# Tuning a nanobody against a bacterial ThiS family protein

The target is a bacterial ThiS family protein: MATVHFTSHLQSFVNSAPVEVAATTVGAALNSALDGKEQLRSYVMDEHGRLRRHIMVFIDGKIIDDRVNLSDSLTDTSEVYVMQALSGG

The starting binder is a nanobody: ELQLVESGGGLVQAGGSLTVSCAASGFTFSKSVMGWSRQAPGKERELVAAIGIGGNTAYADTVKGRFTISRDNAKNTLYLQMNSLKPEDTAMYYCAKLVFRGGIVTTYWGQGTQVTVSG

A model of the two together, with the target as the first chain:
């Protein structure tokens, strides 16, 4: 199963723990990891299911190619990192 | 030992262009996620561009279409080409290395290079 990690600034939300998901695309993985997490979902995604401007997504150190449809492929070993672009060191 | 050394900053007129560079050492540059952050006076540090291990890029909306991040893995050097510069781009620009470990992202910074855009 792939793993979705919510990084530093996002970890201040109550339900931001890593989530193992069976999904094969980034979009499906994010929807699964955010299920039942209304506050975190609103911070990461808009009402149309698109990533908000301040959010970056990495798969195994590679920036996703498709921010619009979130169609990037995942494997059972994929590590998905969701981070806020406004970060301090 | 990890070192990130930025250079190429300076004073430039609005509408002008400038390239800043970052010389990296002490780690495997080609296997690292790199980026550029900036900090304007009184503002929080902002990641404006990132480049992944595979060479794909992402940009903050405020710089998209004007800034280009690139890397030269043979020279361990990161670049930021800045075009159509505006006074609001005035900031200290930092080379950044992002490390994804244990469910967190740790960011390592250089000393920064100052970019000042005058109208």
């Amino acid at each position: 199963m792939a793993t979705v990690h919510f990084t530093s600034h996002l970890q201040s939300f109550v339900n931001s723990a890593p989530v193992e998901v069976a999904a094969t695309t980034v979009g499906a993985a994010l929807n699964s990891a955010l299920d039942g997490k209304e506050q975190l979902r609103s911070y990461v995604m808009d009402e149309h299911g698109r990533l908000r401007r301040h959010i970056m997504v990495f798969i195994d150190g590679k920036i996703i190619d498709d921010r619009v449809n979130l169609s990037d492929s995942l494997t059972d070993t994929s590590e998905v990192y969701v981070m806020q672009a406004l970060s301090g060191g | 030992e990890l070192q990130l050394v930025e250079s190429g900053g300076g004073l430039v007129q609005a509408g002008g262009s400038l390239t800043v560079s970052c010389a990296a050492s002490g780690f495997t540059f080609s296997k690292s996620v790199m980026g550029w952050s900036r900090q304007a006076p009184g503002k929080e540090r902002e990641l404006v561009a990132a480049i992944g291990i595979g060479g794909n890029t992402a940009y903050a909306d405020t710089v998209k279409g004007r800034f280009t991040i690139s890397r030269d893995n043979a020279k361990n050097t990161l670049y930021l080409q800045m075009n159509s510069l505006k006074p609001e781009d005035t900031a200290m620009y930092y080379c950044a290395k992002l490390v994804f470990r244990g469910g967190i992202v740790t960011t390592y910074w250089g000393q920064g290079t100052q970019v000042t855009v005058s109208g």

All structures here are predicted, and each mutation's effect is inferred from the modelled interface rather than measured. Residues are numbered sequentially along each chain, without an antibody scheme.

The nanobody engages with all three binding loops. In CDR1, V33 rests on target F58 and G61. In CDR2, I53 forms a backbone hydrogen bond with target G61, N56 hydrogen-bonds to target D65 and the I63 backbone, and A50 and A58 touch target M56 and I63, respectively.

In CDR3, L98, F100 and V105 cover a largely hydrophobic patch formed by target T7, F58, Y81 and M83, while the G103 backbone bonds to target Y81. From the framework, E46 meets target L86, L47 meets target M56 and A85, and D61 makes a salt bridge with target R53.

Each design is built from, and compared with, the best one so far, called the reference.

## 1. I51->M/F100->Y

With I51->M/F100->Y, computed binding goes down. In the reference, binder I51 only grazes target I63, while F100 lies against the rings of target F58 and Y81. The variant has no reliable pose, and this pair alone cannot show which mutation is responsible.

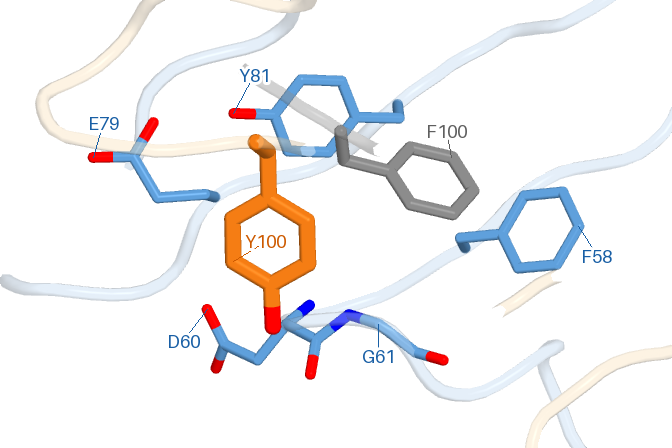
F100->Y near target F58 and Y81, with the old side chain gray, the new one orange and target residues blue. These views use one predicted model apiece and draw its polar contacts as dashes; the discussion ignores those that don't recur across predictions.

## 2. I53->L/F100->Y

The pair I53->L/F100->Y also lowers computed binding. Binder I53 touches target G61 and bonds to it backbone to backbone. Leucine could in principle keep that bond, but the complex is too uncertain to tell.

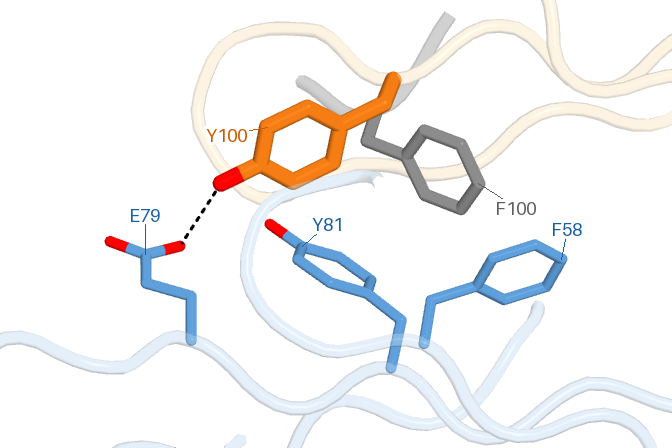
F100->Y beside target F58, E79 and Y81.

## 3. F100->Y

On its own, F100->Y sends computed binding down, so it could account for both earlier losses. Tyrosine adds a hydroxyl to the ring that meets target F58 and Y81. That polar tip may fit poorly there, though no dependable pose confirms it.

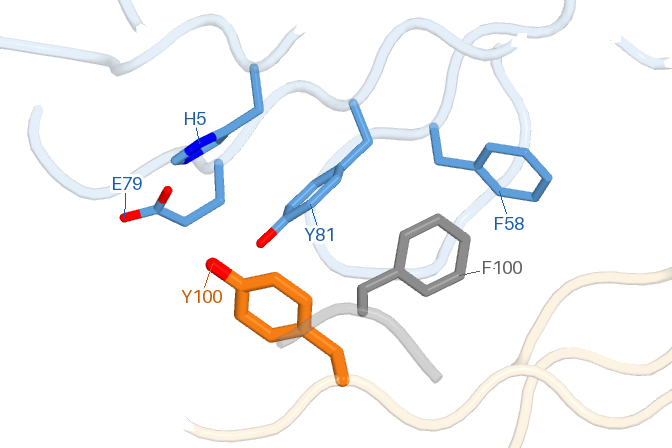
F100->Y laid onto the reference pose, near target H5, F58 and Y81.

## 4. F100->R/T107->N

Computed binding falls with F100->R/T107->N. Binder T107 has no stable target contact to lose, whereas arginine at 100 brings a charge to the position facing target F58 and Y81. Arginine is the likelier culprit, but its effect is not isolated and the pose is unresolved.

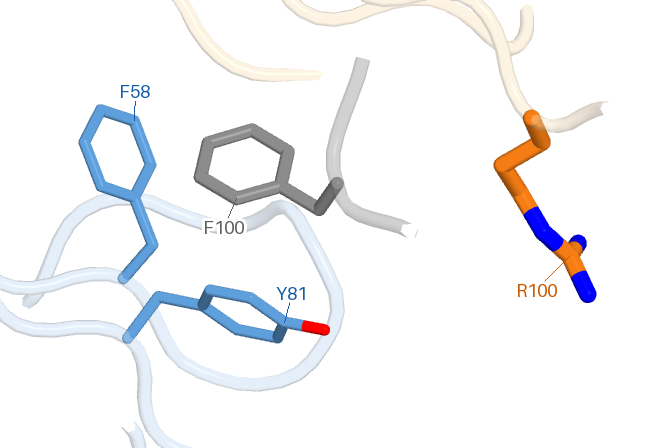
F100->R laid onto the reference pose, beside target F58 and Y81.

## 5. N56->S/F100->L

Combining N56->S/F100->L takes computed binding down. Serine may be too short to reproduce the bonds from binder N56 to target I63 and D65, while leucine keeps position 100 hydrophobic but removes its ring. The variant cannot be placed reliably, and either change could be responsible.

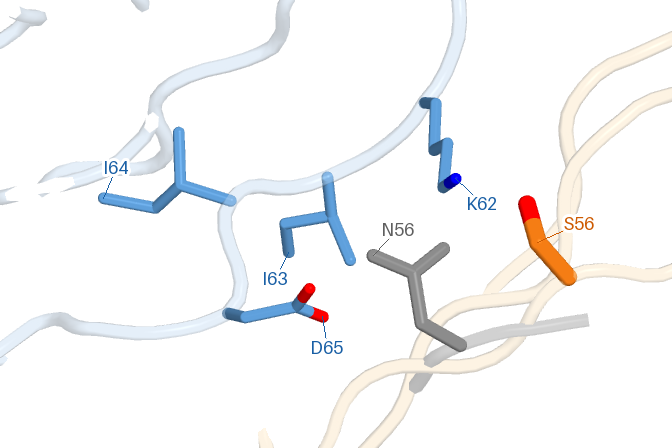
N56->S alongside target K62, I63, I64 and D65.

## 6. G103->Y

G103->Y lowers computed binding. Binder G103 bonds to target Y81 through its backbone, and glycine permits loop shapes that other residues find difficult. Tyrosine may distort or crowd this part of CDR3, although there is no trustworthy pose to check.

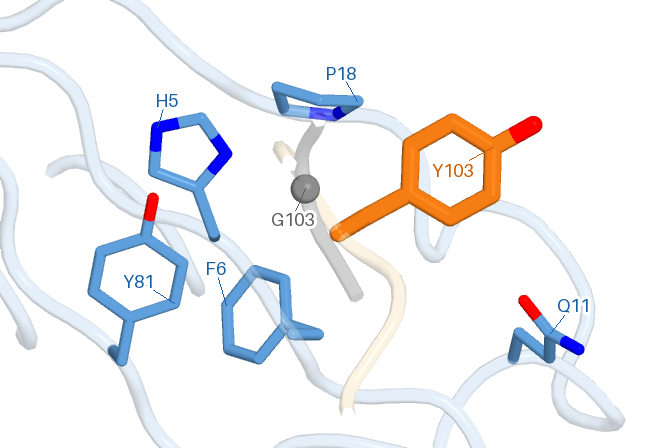
G103->Y among target H5, F6, Q11 and Y81.

## 7. F100->L/I104->D

With F100->L/I104->D, computed binding goes up, and both mutations enter the reference. Binder L100 keeps the packing against target F58 and Y81. Where I104 merely brushed target Y81, D104 sits against target T7 and S8 and hydrogen-bonds to the serine's backbone and side chain. Binder E46 loses its contact with target L86.

The new bonds are a plausible source of the gain, since aspartate is a good acceptor, but the credit belongs to the pair.

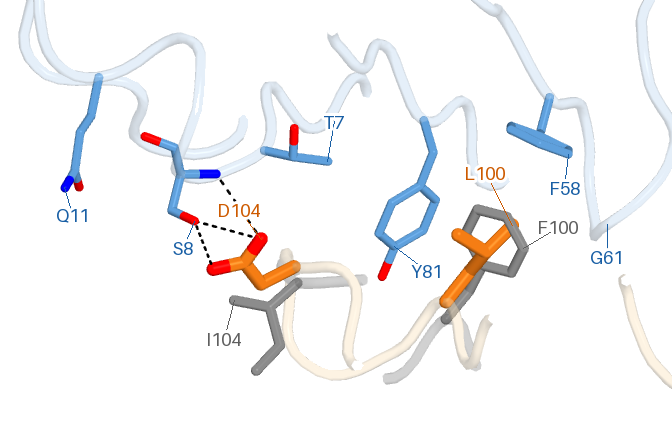
F100->L/I104->D with target T7, S8, F58 and Y81.

## 8. A58->V

Computed binding drops sharply with A58->V. Binder A58 rests against target I63, and the valine variant has no settled pose. Branching right next to the backbone may be awkward here, but the contacts do not explain so large a loss.

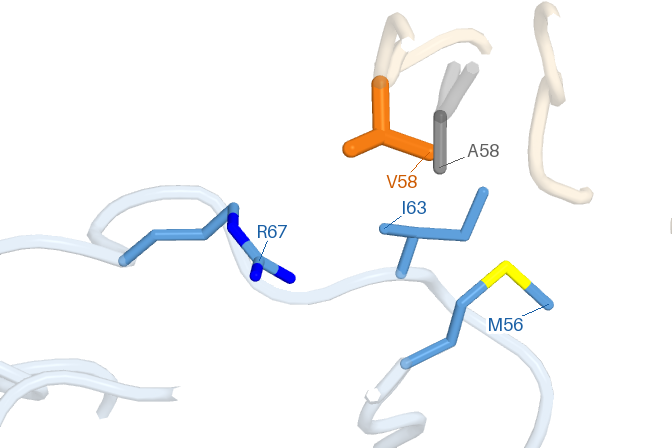
A58->V near target M56, I63 and R67.

## 9. D104->T/V105->L

D104->T/V105->L brings a steep fall in computed binding. It removes the carboxylate bonded to target S8 and reshapes the neighbor that fits against target T7 and M83. Either could matter, and the uncertain pose cannot separate them.

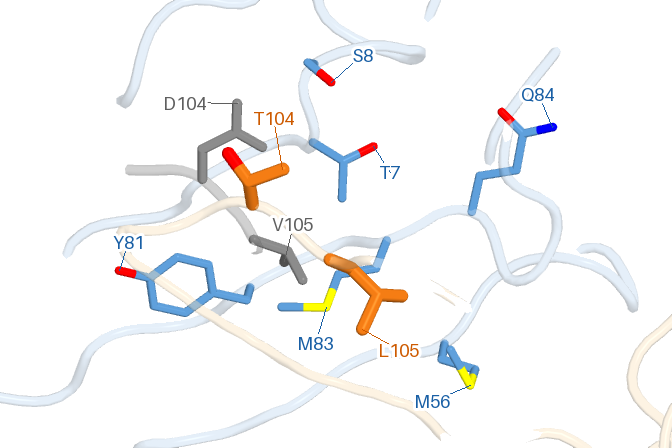
D104->T/V105->L beside target T7, S8, Y81 and M83.

## 10. A50->W

After A50->W, computed binding goes far down. The methyl group of binder A50 already reaches target M56, so there is probably little room for tryptophan. No convincing bound arrangement emerges.

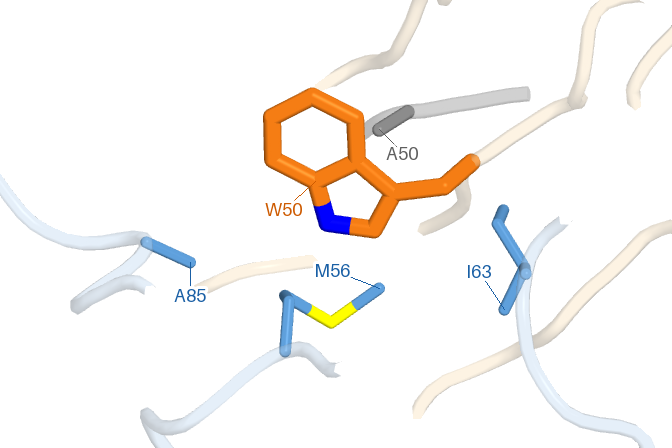
A50->W near target M56, I63 and A85.

## 11. T107->Y

T107->Y raises computed binding substantially and is carried forward. Threonine made no lasting contact from this CDR3 position, but tyrosine reaches L86 in the target's C-terminal tail. Covering that hydrophobic side chain with a ring seems to outweigh two lost contacts: binder L98 with target M83, and binder D104 with target T7.

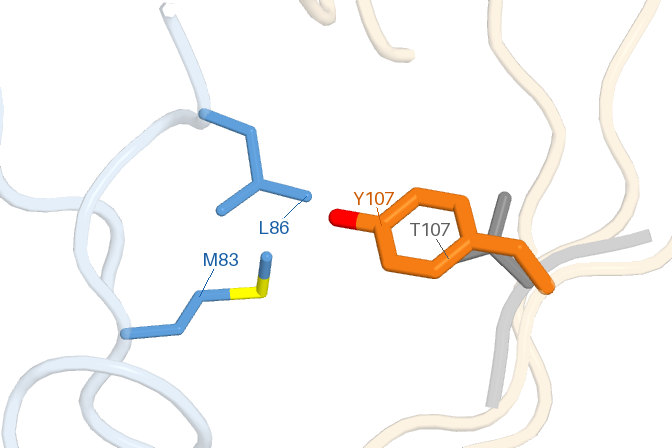
T107->Y beside target M83 and L86.

## 12. D104->Y

Computed binding goes down with D104->Y. The reference aspartate hydrogen-bonds to the backbone of target S8, whereas tyrosine leans on target Q11. The new packing apparently does not repay the lost bond.

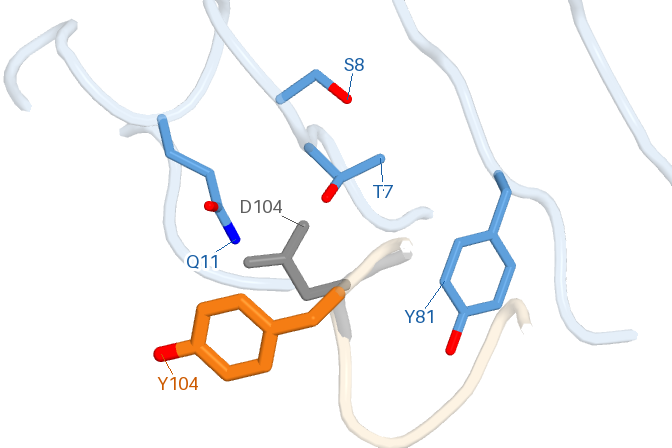
D104->Y with target T7, S8, Q11 and Y81.

## 13. D104->E

D104->E lowers computed binding too. Glutamate keeps the charge but loses the bond to target S8, only skimming target T7, Q11 and Y81. Since it is just one methylene longer, the placement of the carboxylate appears to matter more than charge alone.

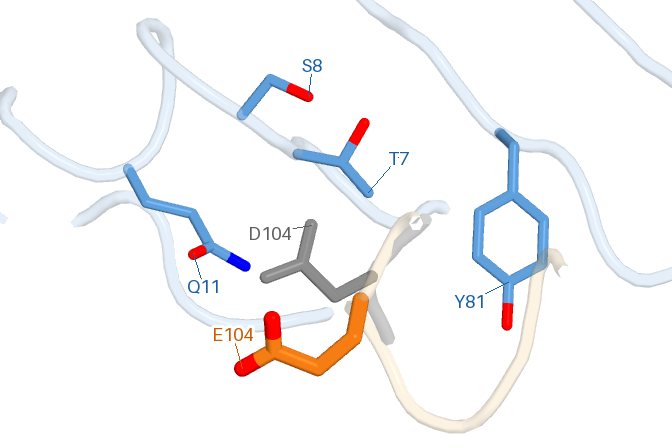
D104->E with target T7, S8, Q11 and Y81.

## 14. N56->D

With N56->D, computed binding plunges. Aspartate still touches target I63, but the hydrogen bonds to that residue's backbone and to target D65 disappear. Asparagine's amide can donate hydrogen bonds, while a carboxylate cannot and may also repel target D65.

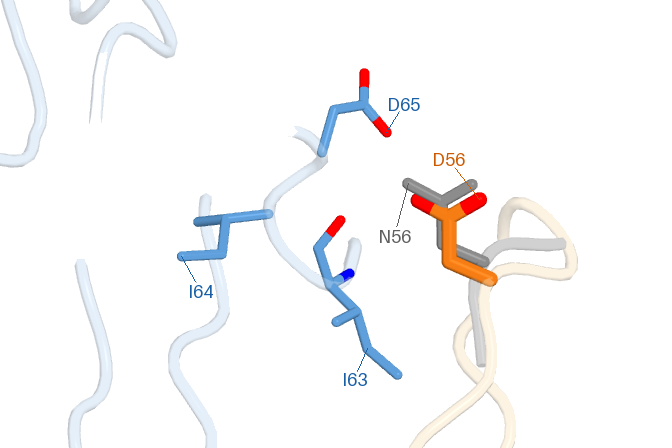
N56->D next to target I63, I64 and D65.

## 15. L100->W/Y107->I

L100->W/Y107->I sends computed binding far down and leaves the pose in doubt. Tryptophan may crowd target F58 and Y81, and isoleucine may not reach target L86 as tyrosine does. Their separate contributions are unknown.

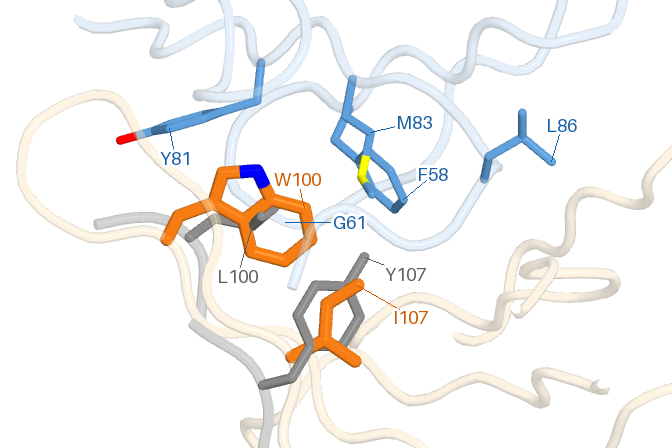
L100->W/Y107->I with target F58, Y81, M83 and L86.

## 16. V33->Q

A large drop in computed binding follows V33->Q. Both side chains touch target F58 and G61, so the contacts alone do not explain it. One possibility is that a flexible, polar amide suits the target's phenyl ring less well than compact valine.

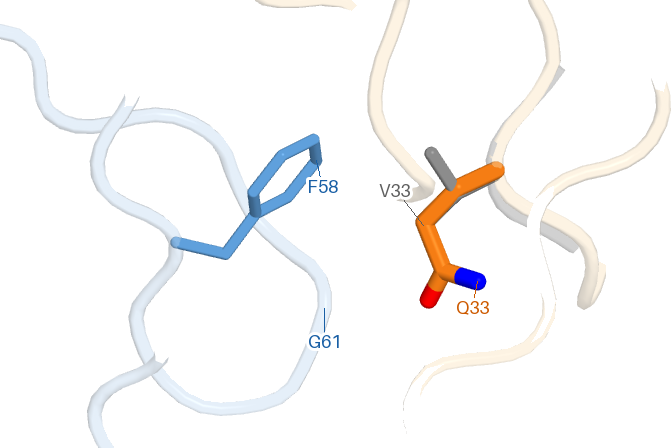
V33->Q against target F58 and G61.

## 17. A58->W

Computed binding goes up with A58->W, which joins the reference. Binder A58 by now rests on target M56. Tryptophan keeps that contact, extends to target A85 and hydrogen-bonds to the backbone of target R53. Elsewhere, binder L98 and D104 regain their packing with target M83 and T7, and Y107 picks up target G88.

Size alone therefore cannot explain the valine result. Tryptophan branches farther from the backbone, and its flat ring may reach surface that valine cannot.

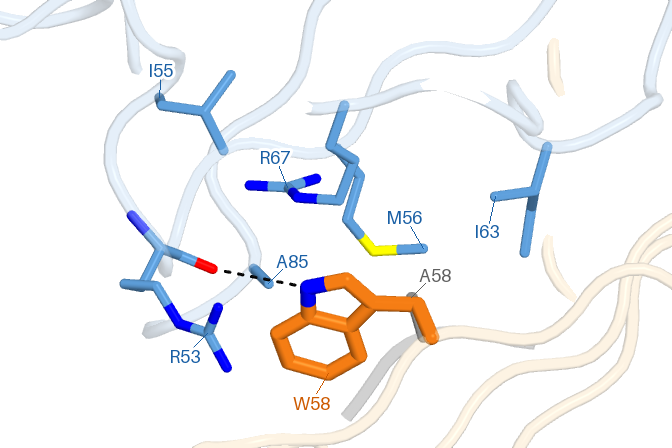
A58->W among target R53, M56, I63 and A85.

## 18. N56->F

N56->F cuts computed binding heavily. The ring lies against target I63 and D65 but cannot replace asparagine's hydrogen bond to the I63 backbone. As with aspartate, packing without that bond seems insufficient.

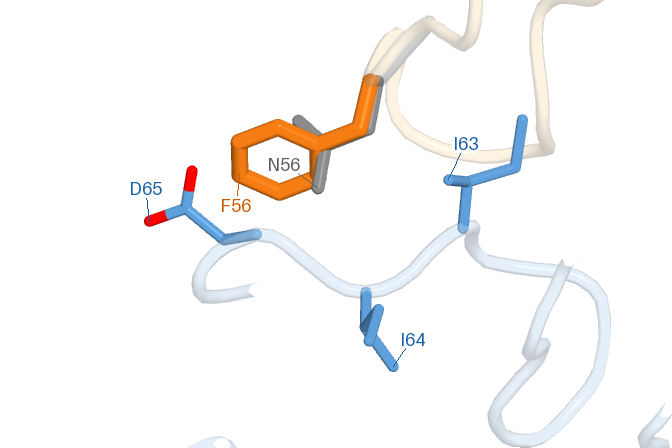
N56->F next to target I63, I64 and D65.

## 19. A50->K

Computed binding falls steeply with A50->K. Binder A50 now makes only glancing contact with target M56 and I63, yet the lysine variant has no reliable pose. Together with the tryptophan result at this position, that suggests a confined space, where burying a charge would add a further cost.

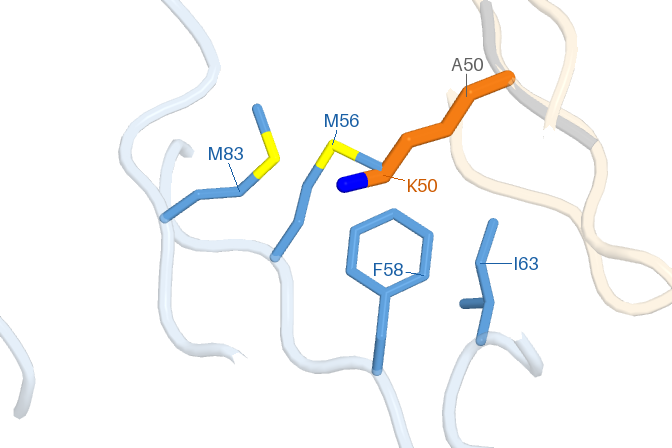
A50->K laid onto the reference pose, near target M56, F58, I63 and M83.

## What this target wants from a binder

The best overall is design 17, which carries A58->W/F100->L/I104->D/T107->Y and has a confidently predicted interface, with computed binding far above the start.

Its sequence is: ELQLVESGGGLVQAGGSLTVSCAASGFTFSKSVMGWSRQAPGKERELVAAIGIGGNTWYADTVKGRFTISRDNAKNTLYLQMNSLKPEDTAMYYCAKLVLRGGDVTYYWGQGTQVTVSG

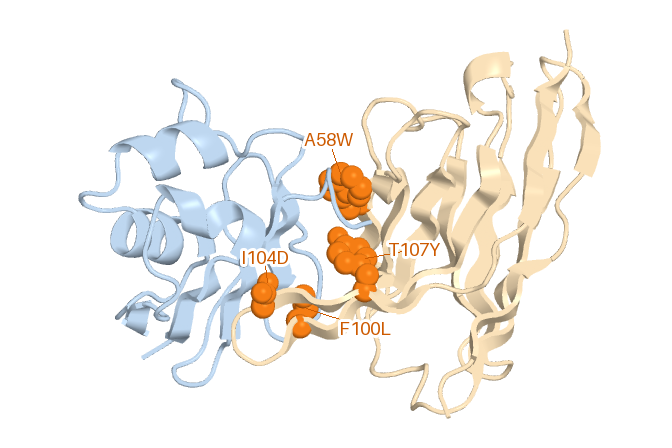
The final complex, with the target pale blue, the binder pale orange and side chains that differ from the start as orange spheres.

The predictions favor hydrophobic cover for the target's strands: binder V33 and L100 on target F58, L100 also on target Y81, and L98 and V105 on target M83. Aromatic side chains help at two positions. Binder W58 spans target R53, M56 and A85, while Y107 meets the target's tail at G88, alongside framework W109.

They also favor precisely placed polar groups: an asparagine at binder 56 for the target I63 backbone, and an aspartate at 104 for target S8. The backbone bonds from binder I53 and G103 persist, as does the salt bridge from binder D61 to target R53.

The models argue for keeping alanine at binder 50 and glycine at 103. They disfavor glutamine at 33, aspartate or phenylalanine at 56, valine at 58, tyrosine at 100, and glutamate or tyrosine at 104. Extra bulk is favored where it reaches new target surface without giving up a hydrogen bond to the target's backbone.